Designing a minibinder against sulfite reductase

An arginine stands out in this site on sulfite reductase from Desulfobacterales, offering a binder both a positive charge and a long side chain to lie against. The binder here is a helical miniprotein of 91 residues. All structures and effects on binding described below come from computation, not experiment.

Target sequence: MAEATFQGKTFTIDEDGFLEDYETGKCEEWIQFVKDQEGIDELNDEHRKVLNVLQDYYEKNGIAPMVRVLSKVTKFKLKHIYELFPSGPGKGACKMAGLPKPTGCV

Starting binder: SDLKEKIMEKADKIFDEAEDYIKKNVKDEKKRERYIFKLEYKFDRLADEVFGSDDEEFLIDRAYNFIVDLKEDLHLSDEVFIEILRILLQQ

A model of the two together, with the target as the first chain:
Amino acid sequence: MAEATFQGKTFTIDEDGFLEDYETGKCEEWIQFVKDQEGIDELNDEHRKVLNVLQDYYEKNGIAPMVRVLSKVTKFKLKHIYELFPSGPGKGACKMAGLPKPTGCV
Amino acid sequence: SDLKEKIMEKADKIFDEAEDYIKKNVKDEKKRERYIFKLEYKFDRLADEVFGSDDEEFLIDRAYNFIVDLKEDLHLSDEVFIEILRILLQQ
């Protein structure tokens, strides 16, 4: 386990950079921290839609949705999701949303 | 780019066929859920591999392995596997 600090907040992360505690990562500081790591310039409404869907689904079901479900709920094609998150829905979007390392996305 | 989209379109059709087969032929609810989870996991992995590379030989290899792994992990009959192969061979 390691620590990362961004804009005055400290986060505990695993070896792959995923957040250890979802409740502390439900914040803009964590989202911006991962955004910078991914090299994404600015998050637009489409990025935010994906992040919100991931958080809502995780809070309801205890796991992240698989990519086909994410595509259906967001109404974005798979290609578009990968354009928004170059590291993909697992290592990119789920991490940015504060979700733990997903078993199904790896 | 056209190859990536073609692979994922075919994989999506194959997913639907495999899912239908599982729902019709696997009567035990927990076994059915486990098989659908395996199917979903393999699809997600294929998507990551396809959108993570521009190497066409790699993409074709991963698409082929997706199909082979489905037969083995889901215990598909030869008849179902042949039908899935027909989807892959469509241009």

The arginine is target Arg68. Binder helix 1 faces it and target Lys79, while helix 2 runs across target Met66, Val67, Leu78 and Tyr82. Apart from binder position 84, every residue mentioned with a number of 66 or higher belongs to the target, and the rest belong to the binder. Each mutant is built from and compared with the reference, the best design so far, which is initially the starting binder.

1. What happens with Phe15Ala, Asp44Phe and Ala47Met, where the original residues touch target Arg68, Met66 and Val67, and Tyr82, respectively? The combination is predicted to be harmful and is dropped. Ala15 and Met47 keep their partners, and Phe44 meets Val67 and Val106. However, a phenyl ring cannot reproduce the aspartate's hydrogen bond to the Val67 backbone, and binder Asp48 loses its bonds to Tyr82. These losses may outweigh new contacts from binder Met8 and Glu19.

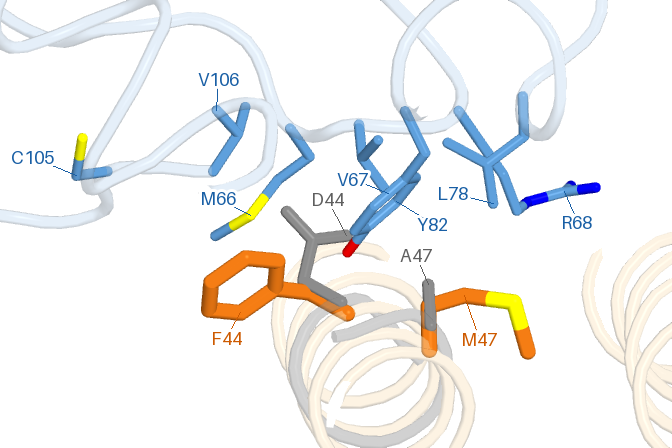
Asp44Phe and Ala47Met near target Val67, Tyr82 and Val106, with old side chains gray, new ones orange and target residues blue. The close-ups each come from a single predicted structure, whose polar contacts are dashed; the discussion ignores those that don't recur across predictions.

2. Asp12 pairs with target Arg68, Phe43 rests on Val67, Arg68 and Leu78, and Ala47 touches Tyr82, so how do Asp12Thr, Phe43Tyr and Ala47Gly fare? They are predicted to be very harmful, and no reliable binding arrangement emerges. A lost charge, a hydroxyl at a nonpolar contact and a helix-loosening glycine could each contribute.

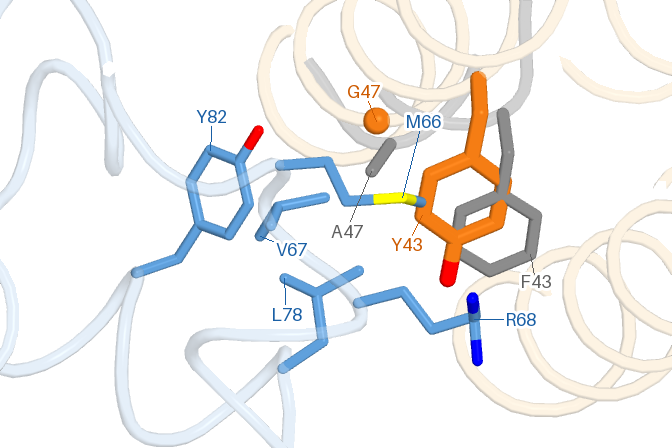
Phe43Tyr and Ala47Gly with target Val67, Arg68, Leu78 and Tyr82.

3. What of Phe15Tyr, Tyr41Phe and Phe51Val, which alter the rings lying on target Arg68, on Gly104, and on Leu78, Lys79 and Tyr82? This set is predicted to be strongly harmful. The binder cannot be placed with confidence, perhaps because valine is too short to cover the surface beneath Phe51.

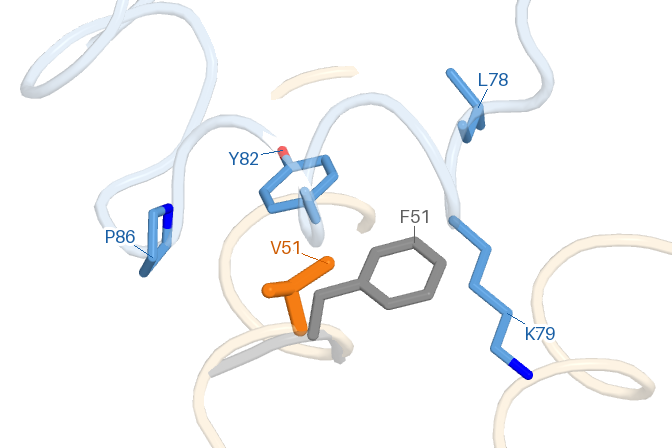
Phe51Val, laid onto the reference pose, beside target Leu78, Lys79 and Tyr82.

4. Tyr41 touches target Gly104, Ala47 sits against Tyr82, and Asp48 hydrogen-bonds to that same tyrosine; what do Tyr41Leu, Ala47Gly and Asp48Glu do? Their predicted effect is very harmful. Leu41 meets Met66, but Gly47 and Glu48 only graze Tyr82, and binder Phe43 leaves Leu78. The fit around Tyr82 probably suffers from the missing methyl group, the longer acid, or both.

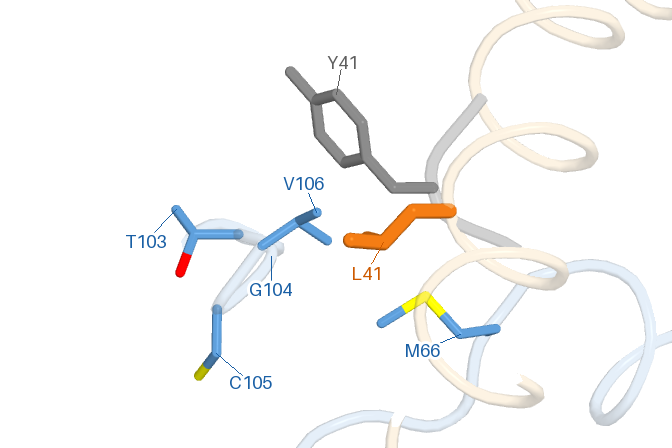
Tyr41Leu among target Met66, Thr103, Gly104 and Val106.

5. How does the binder respond to Asp16Glu at a salt bridge with target Arg68, Glu40Gln at a contact with Met66, and Phe43Trp over Val67, Arg68 and Leu78? Together they are predicted to be severely harmful. Glu16 and Gln40 preserve the old contacts, whereas Trp43 loses Val67. The larger ring may fit poorly, although removing a negative charge near Arg68 could also matter.

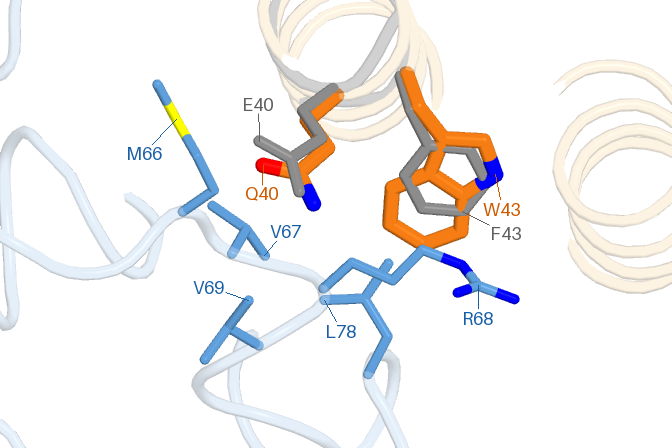
Phe43Trp and Glu40Gln beside target Met66, Val67, Arg68 and Leu78.

6. What follows from Tyr41Met, Ala47Glu and Phe51Trp, given that Tyr41 meets target Gly104, Ala47 meets Tyr82, and Phe51 spans Leu78, Lys79 and Tyr82? The result is predicted to be very harmful. The binder shifts, with Met41 on Val106, Glu47 against Val67, Tyr82 and Pro89, and Trp51 on Tyr82 alone. Binder Glu5 loses Lys79. Forcing a charged side chain into largely nonpolar surroundings at position 47 may drive the movement.

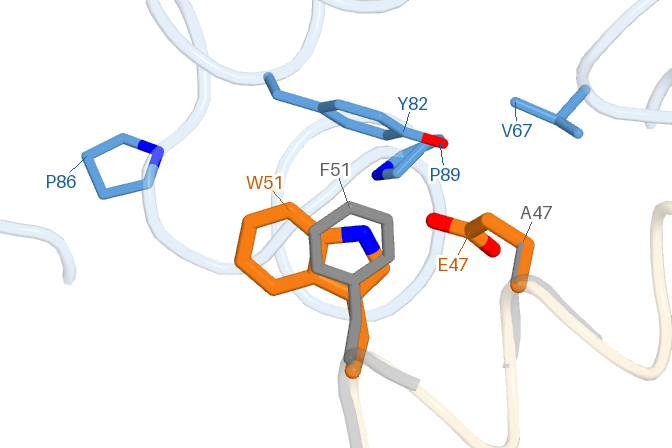
Phe51Trp and Ala47Glu near target Val67, Tyr82 and Pro89, with the old binder laid onto the new pose.

7. Asp12 and Asp16 both pair with target Arg68, and Tyr41 lies on Gly104; how do Asp12Glu, Asp16Ser and Tyr41Val compare? They are predicted to be harmless but bring no clear gain, so the reference stays. Glu12 keeps its salt bridge and Val41 still reaches Gly104. Ser16 lets go, but binder Glu40 now pairs with Arg68, suggesting that one acid can cover for another.

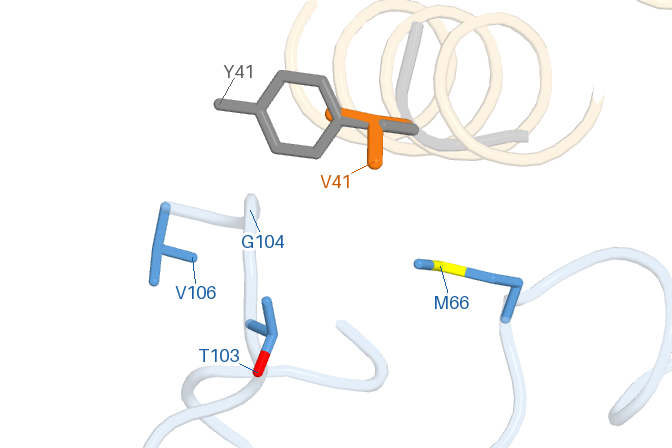
Tyr41Val beside target Met66, Thr103, Gly104 and Val106.

8. What comes of Asp44Tyr and Asp48Arg, at the hydrogen bonds to target Val67 and Tyr82, together with Phe51Trp over Leu78, Lys79 and Tyr82? These replacements are predicted to be highly harmful, leaving no trustworthy model of the complex. Bulky side chains plausibly cannot reproduce the close polar contacts of the two aspartates.

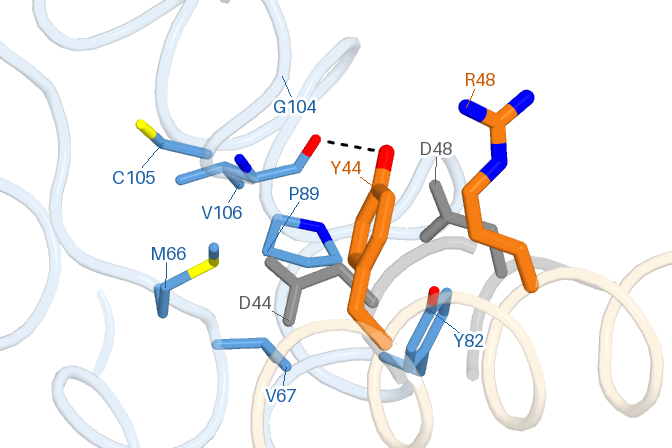
Asp44Tyr and Asp48Arg with target Met66, Val67, Tyr82 and Pro89.

9. What if Glu40Thr, Phe43Val and Ala47Gly shorten the side chains touching target Met66, the Val67, Arg68 and Leu78 patch, and Tyr82? Doing so is predicted to be very harmful, and the binder's position becomes uncertain. The new residues offer less surface and favor helices less, so both packing and helix 2 may suffer.

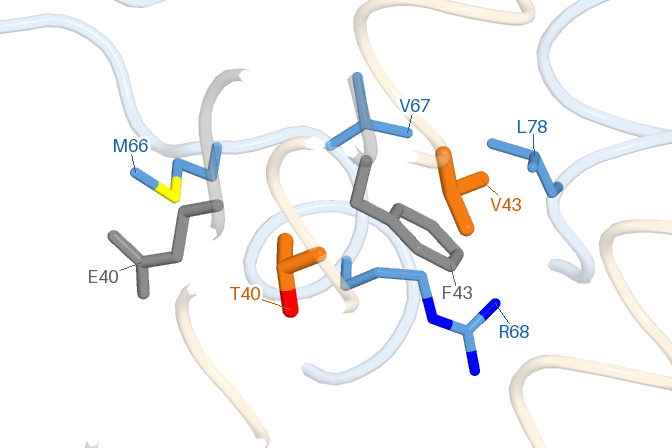
Phe43Val and Glu40Thr with target Met66, Val67, Arg68 and Leu78.

10. Glu5 pairs with target Lys79, Phe37 leans on Met66, and Asp48 bonds to Tyr82; what is the effect of Glu5Gln, Phe37Arg and Asp48His? It is predicted to be strongly harmful. Gln5 merely brushes Lys77, Arg37 finds no lasting partner, and His48 scarcely reaches Tyr82. Weakening several separate parts of the interface at once is the likely cause.

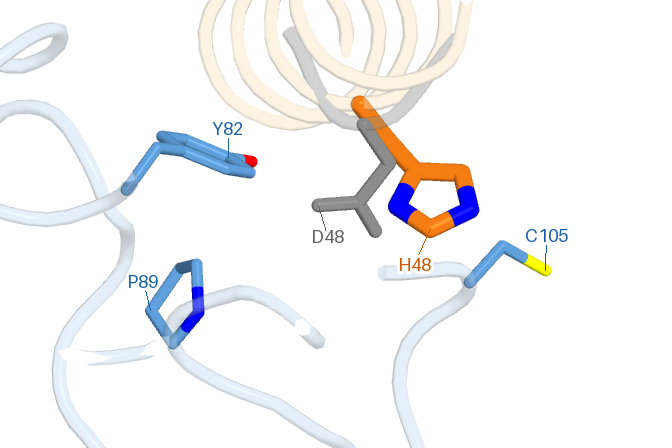
Asp48His near target Tyr82, Pro89 and Cys105.

11. How do Asp16Ser, Phe43Ile and Arg45Lys perform, where Asp16 pairs with target Arg68, Phe43 covers Val67, Arg68 and Leu78, and Arg45 grazes Val106? The prediction is that they are harmful. Ser16 and Lys45 make no stable contact, and Ile43 retains only Arg68. Binder Glu40 again pairs with that arginine, as in mutant 7, so the reduced packing at position 43 seems the likelier problem.

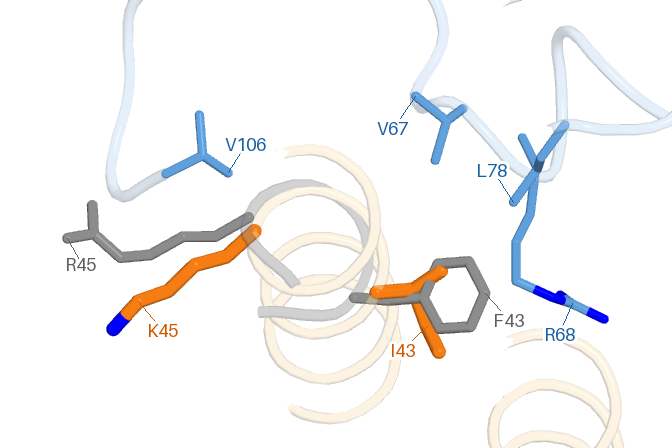
Phe43Ile and Arg45Lys with target Val67, Arg68, Leu78 and Val106.

12. What happens when Asp16Ser, removing a partner of target Arg68, joins Phe43His on the patch around Leu78 and Asp44Glu at the bond to the Val67 backbone? This trio is predicted to be severely harmful. With no dependable pose, contacts cannot explain the result, though histidine may be too small and polar to stand in for Phe43.

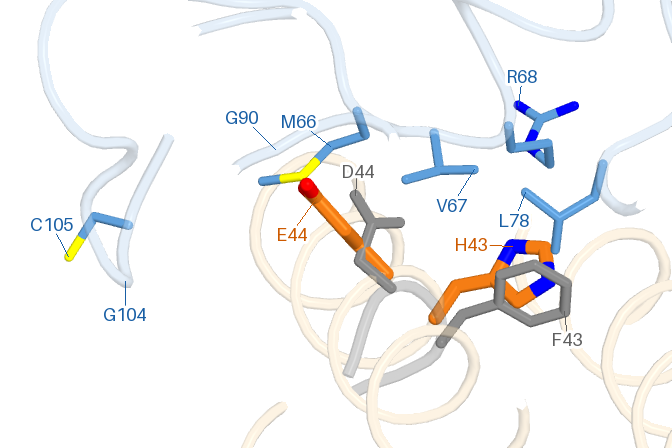
Asp44Glu and Phe43His with target Met66, Val67, Arg68 and Leu78.

13. Ser1 hydrogen-bonds to target Lys79, Phe51 covers Leu78, Lys79 and Tyr82, and binder Ile84 in helix 4 has no regular target partner; what do Ser1Gly, Phe51Tyr and Ile84Leu bring? They are predicted to be helpful, and all three carry forward into a new reference. Gly1 gives up the hydrogen bond, Tyr51 keeps the same neighbors, and Leu84 stays out of the interface. The contacts do not explain the gain, though tyrosine may suit a partly polar surface.

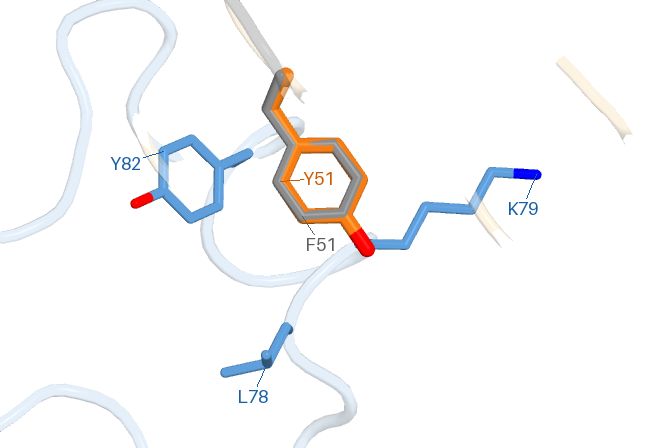
Phe51Tyr against target Leu78, Lys79 and Tyr82.

14. What about Phe15Ala, Tyr41Ala and Tyr51Trp, replacing the rings on target Arg68, on Gly104, and on Leu78, Lys79 and Tyr82? The combination is predicted to be helpful, and this mutant becomes the reference. Ala15 still touches Arg68, Ala41 meets Met66, and Trp51 lies on Lys79 and Tyr82. Binder Met8 now reaches Leu78, while Glu19 forms a salt bridge with Arg68 and Glu40 rests against it. Met8 and Glu19 also engage in mutant 1, which hints that a small residue at position 15 makes room for them.

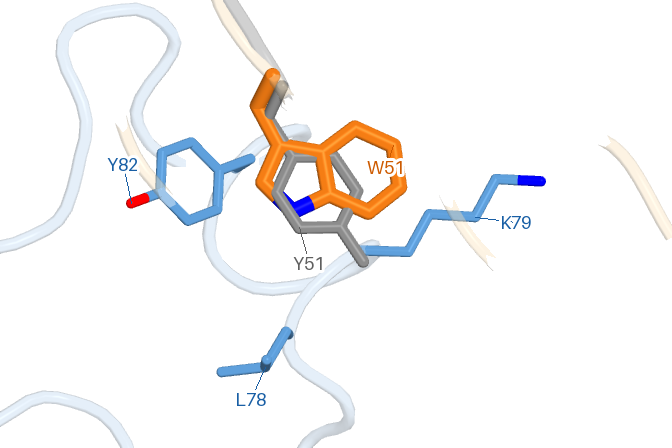
Tyr51Trp against target Leu78, Lys79 and Tyr82.

15. In this reference Glu5 pairs with target Lys79, Glu19 pairs with Arg68, and Phe37 touches Met66 and Thr103, so how do Glu5Tyr, Glu19Lys and Phe37Leu fare? They are predicted to be very harmful. Tyr5 and Leu37 still touch Lys79 and Met66, but both salt bridges vanish and Lys19 sits near the positive Arg68 and Lys72. Repulsion may explain why the binder shifts, separating Met8 from Leu78 and breaking Asp48's bonds to Tyr82.

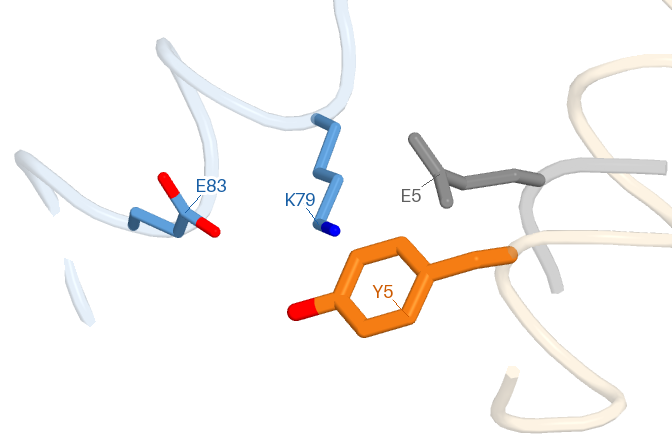
Glu5Tyr beside target Lys79 and Glu83.

16. What results from Glu5Ala, Asp44Pro and Arg45Leu, where Glu5 pairs with target Lys79 and the other two hydrogen-bond to the backbones of Val67 and Val106? The set is predicted to be highly harmful. Ala5 and Pro44 still touch Lys79 and Val67, and binder Glu19 gains Lys72, but Leu45 disengages. All the replaced residues' polar links disappear, as do Asp48's bonds to Tyr82. Proline probably also distorts helix 2.

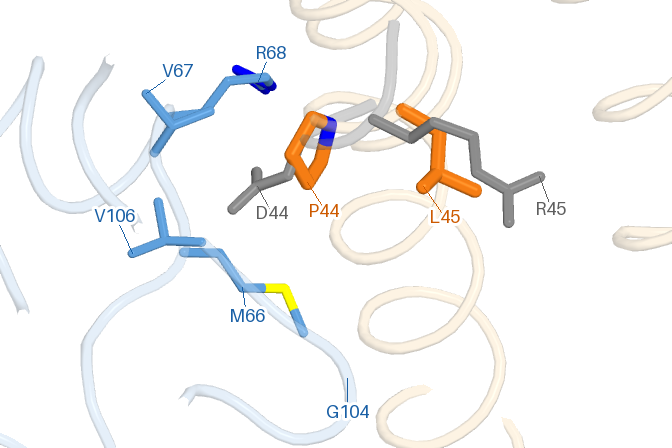
Asp44Pro and Arg45Leu near target Met66, Val67 and Val106.

17. Ala15 touches target Arg68, Ala41 touches Met66, and Phe43 spans Val67, Arg68 and Leu78; where do Ala15Asn, Ala41Val and Phe43His lead? Their effect is predicted to be strongly harmful. Asn15 hardly meets Arg68, Val41 turns to Gly104, and His43 holds only Arg68. The contacts gained by Met8, Glu19 and Glu40 in mutant 14 are lost. Since Val41 is tolerated in mutant 7, positions 15 and 43 are the stronger suspects.

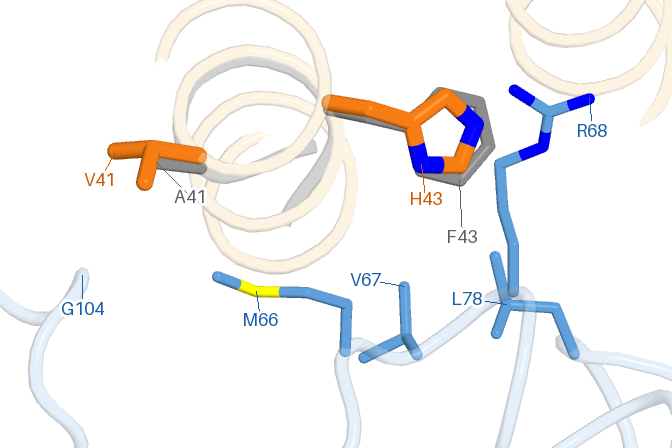
Phe43His and Ala41Val with target Met66, Arg68, Leu78 and Gly104.

18. How do Phe37Met, Phe43Met and Asp44Glu affect a binder whose two rings cover target Met66, Thr103, Val67, Arg68 and Leu78, and whose Asp44 bonds to Val67? They are predicted to be harmful. Glu44 keeps the backbone bond and adds Pro89, but Met37 only skims Met66, Met43 retains just Arg68, and binder Met8 loses Leu78. Flexible methionines seem to cover these surfaces less well than flat rings.

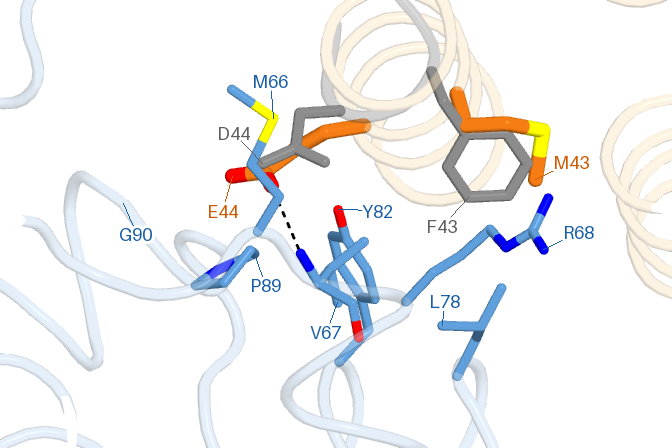
Asp44Glu and Phe43Met near target Val67, Arg68, Leu78 and Pro89.

The best design overall is mutant 14, which differs from the start by Ser1Gly, Phe15Ala, Tyr41Ala, Phe51Trp and Ile84Leu. It is predicted to bind better than the starting binder, and its interface is modelled with confidence.

Final binder: GDLKEKIMEKADKIADEAEDYIKKNVKDEKKRERYIFKLEAKFDRLADEVWGSDDEEFLIDRAYNFIVDLKEDLHLSDEVFIELLRILLQQ

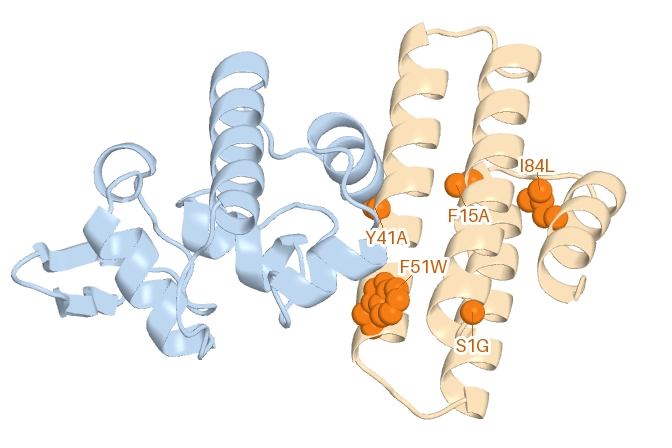
The whole final complex, with the target pale blue, the binder pale orange and side chains that differ from the start as orange spheres.

The predictions favor an interface carried by binder helix 2: phenylalanine at 43 across target Val67, Arg68 and Leu78, aspartate at 44 bonding to the Val67 backbone, and alanine at 47 with aspartate at 48 against Tyr82. Every mutant altering one of these positions fares worse, although replacements always come in groups, so individual roles are inferred. Binder Phe37 on target Met66 and Arg45 on Val106 also appear worth keeping. Position 51 seems to want an aromatic ring against Lys79 and Tyr82, with tryptophan's result depending on the accompanying replacements.

Around that core, the predictions favor acids facing the target's positive charges: binder positions 12, 16, 19 and 40 around Arg68, with some redundancy, and position 5 beside Lys79. Alanine serves well at 15 and 41. They argue against a positive charge at 19, glycine or proline in the middle of helix 2, bulky residues at 44, 47 or 48, and any replacement at 43 that surrenders contact with target Val67 or Leu78.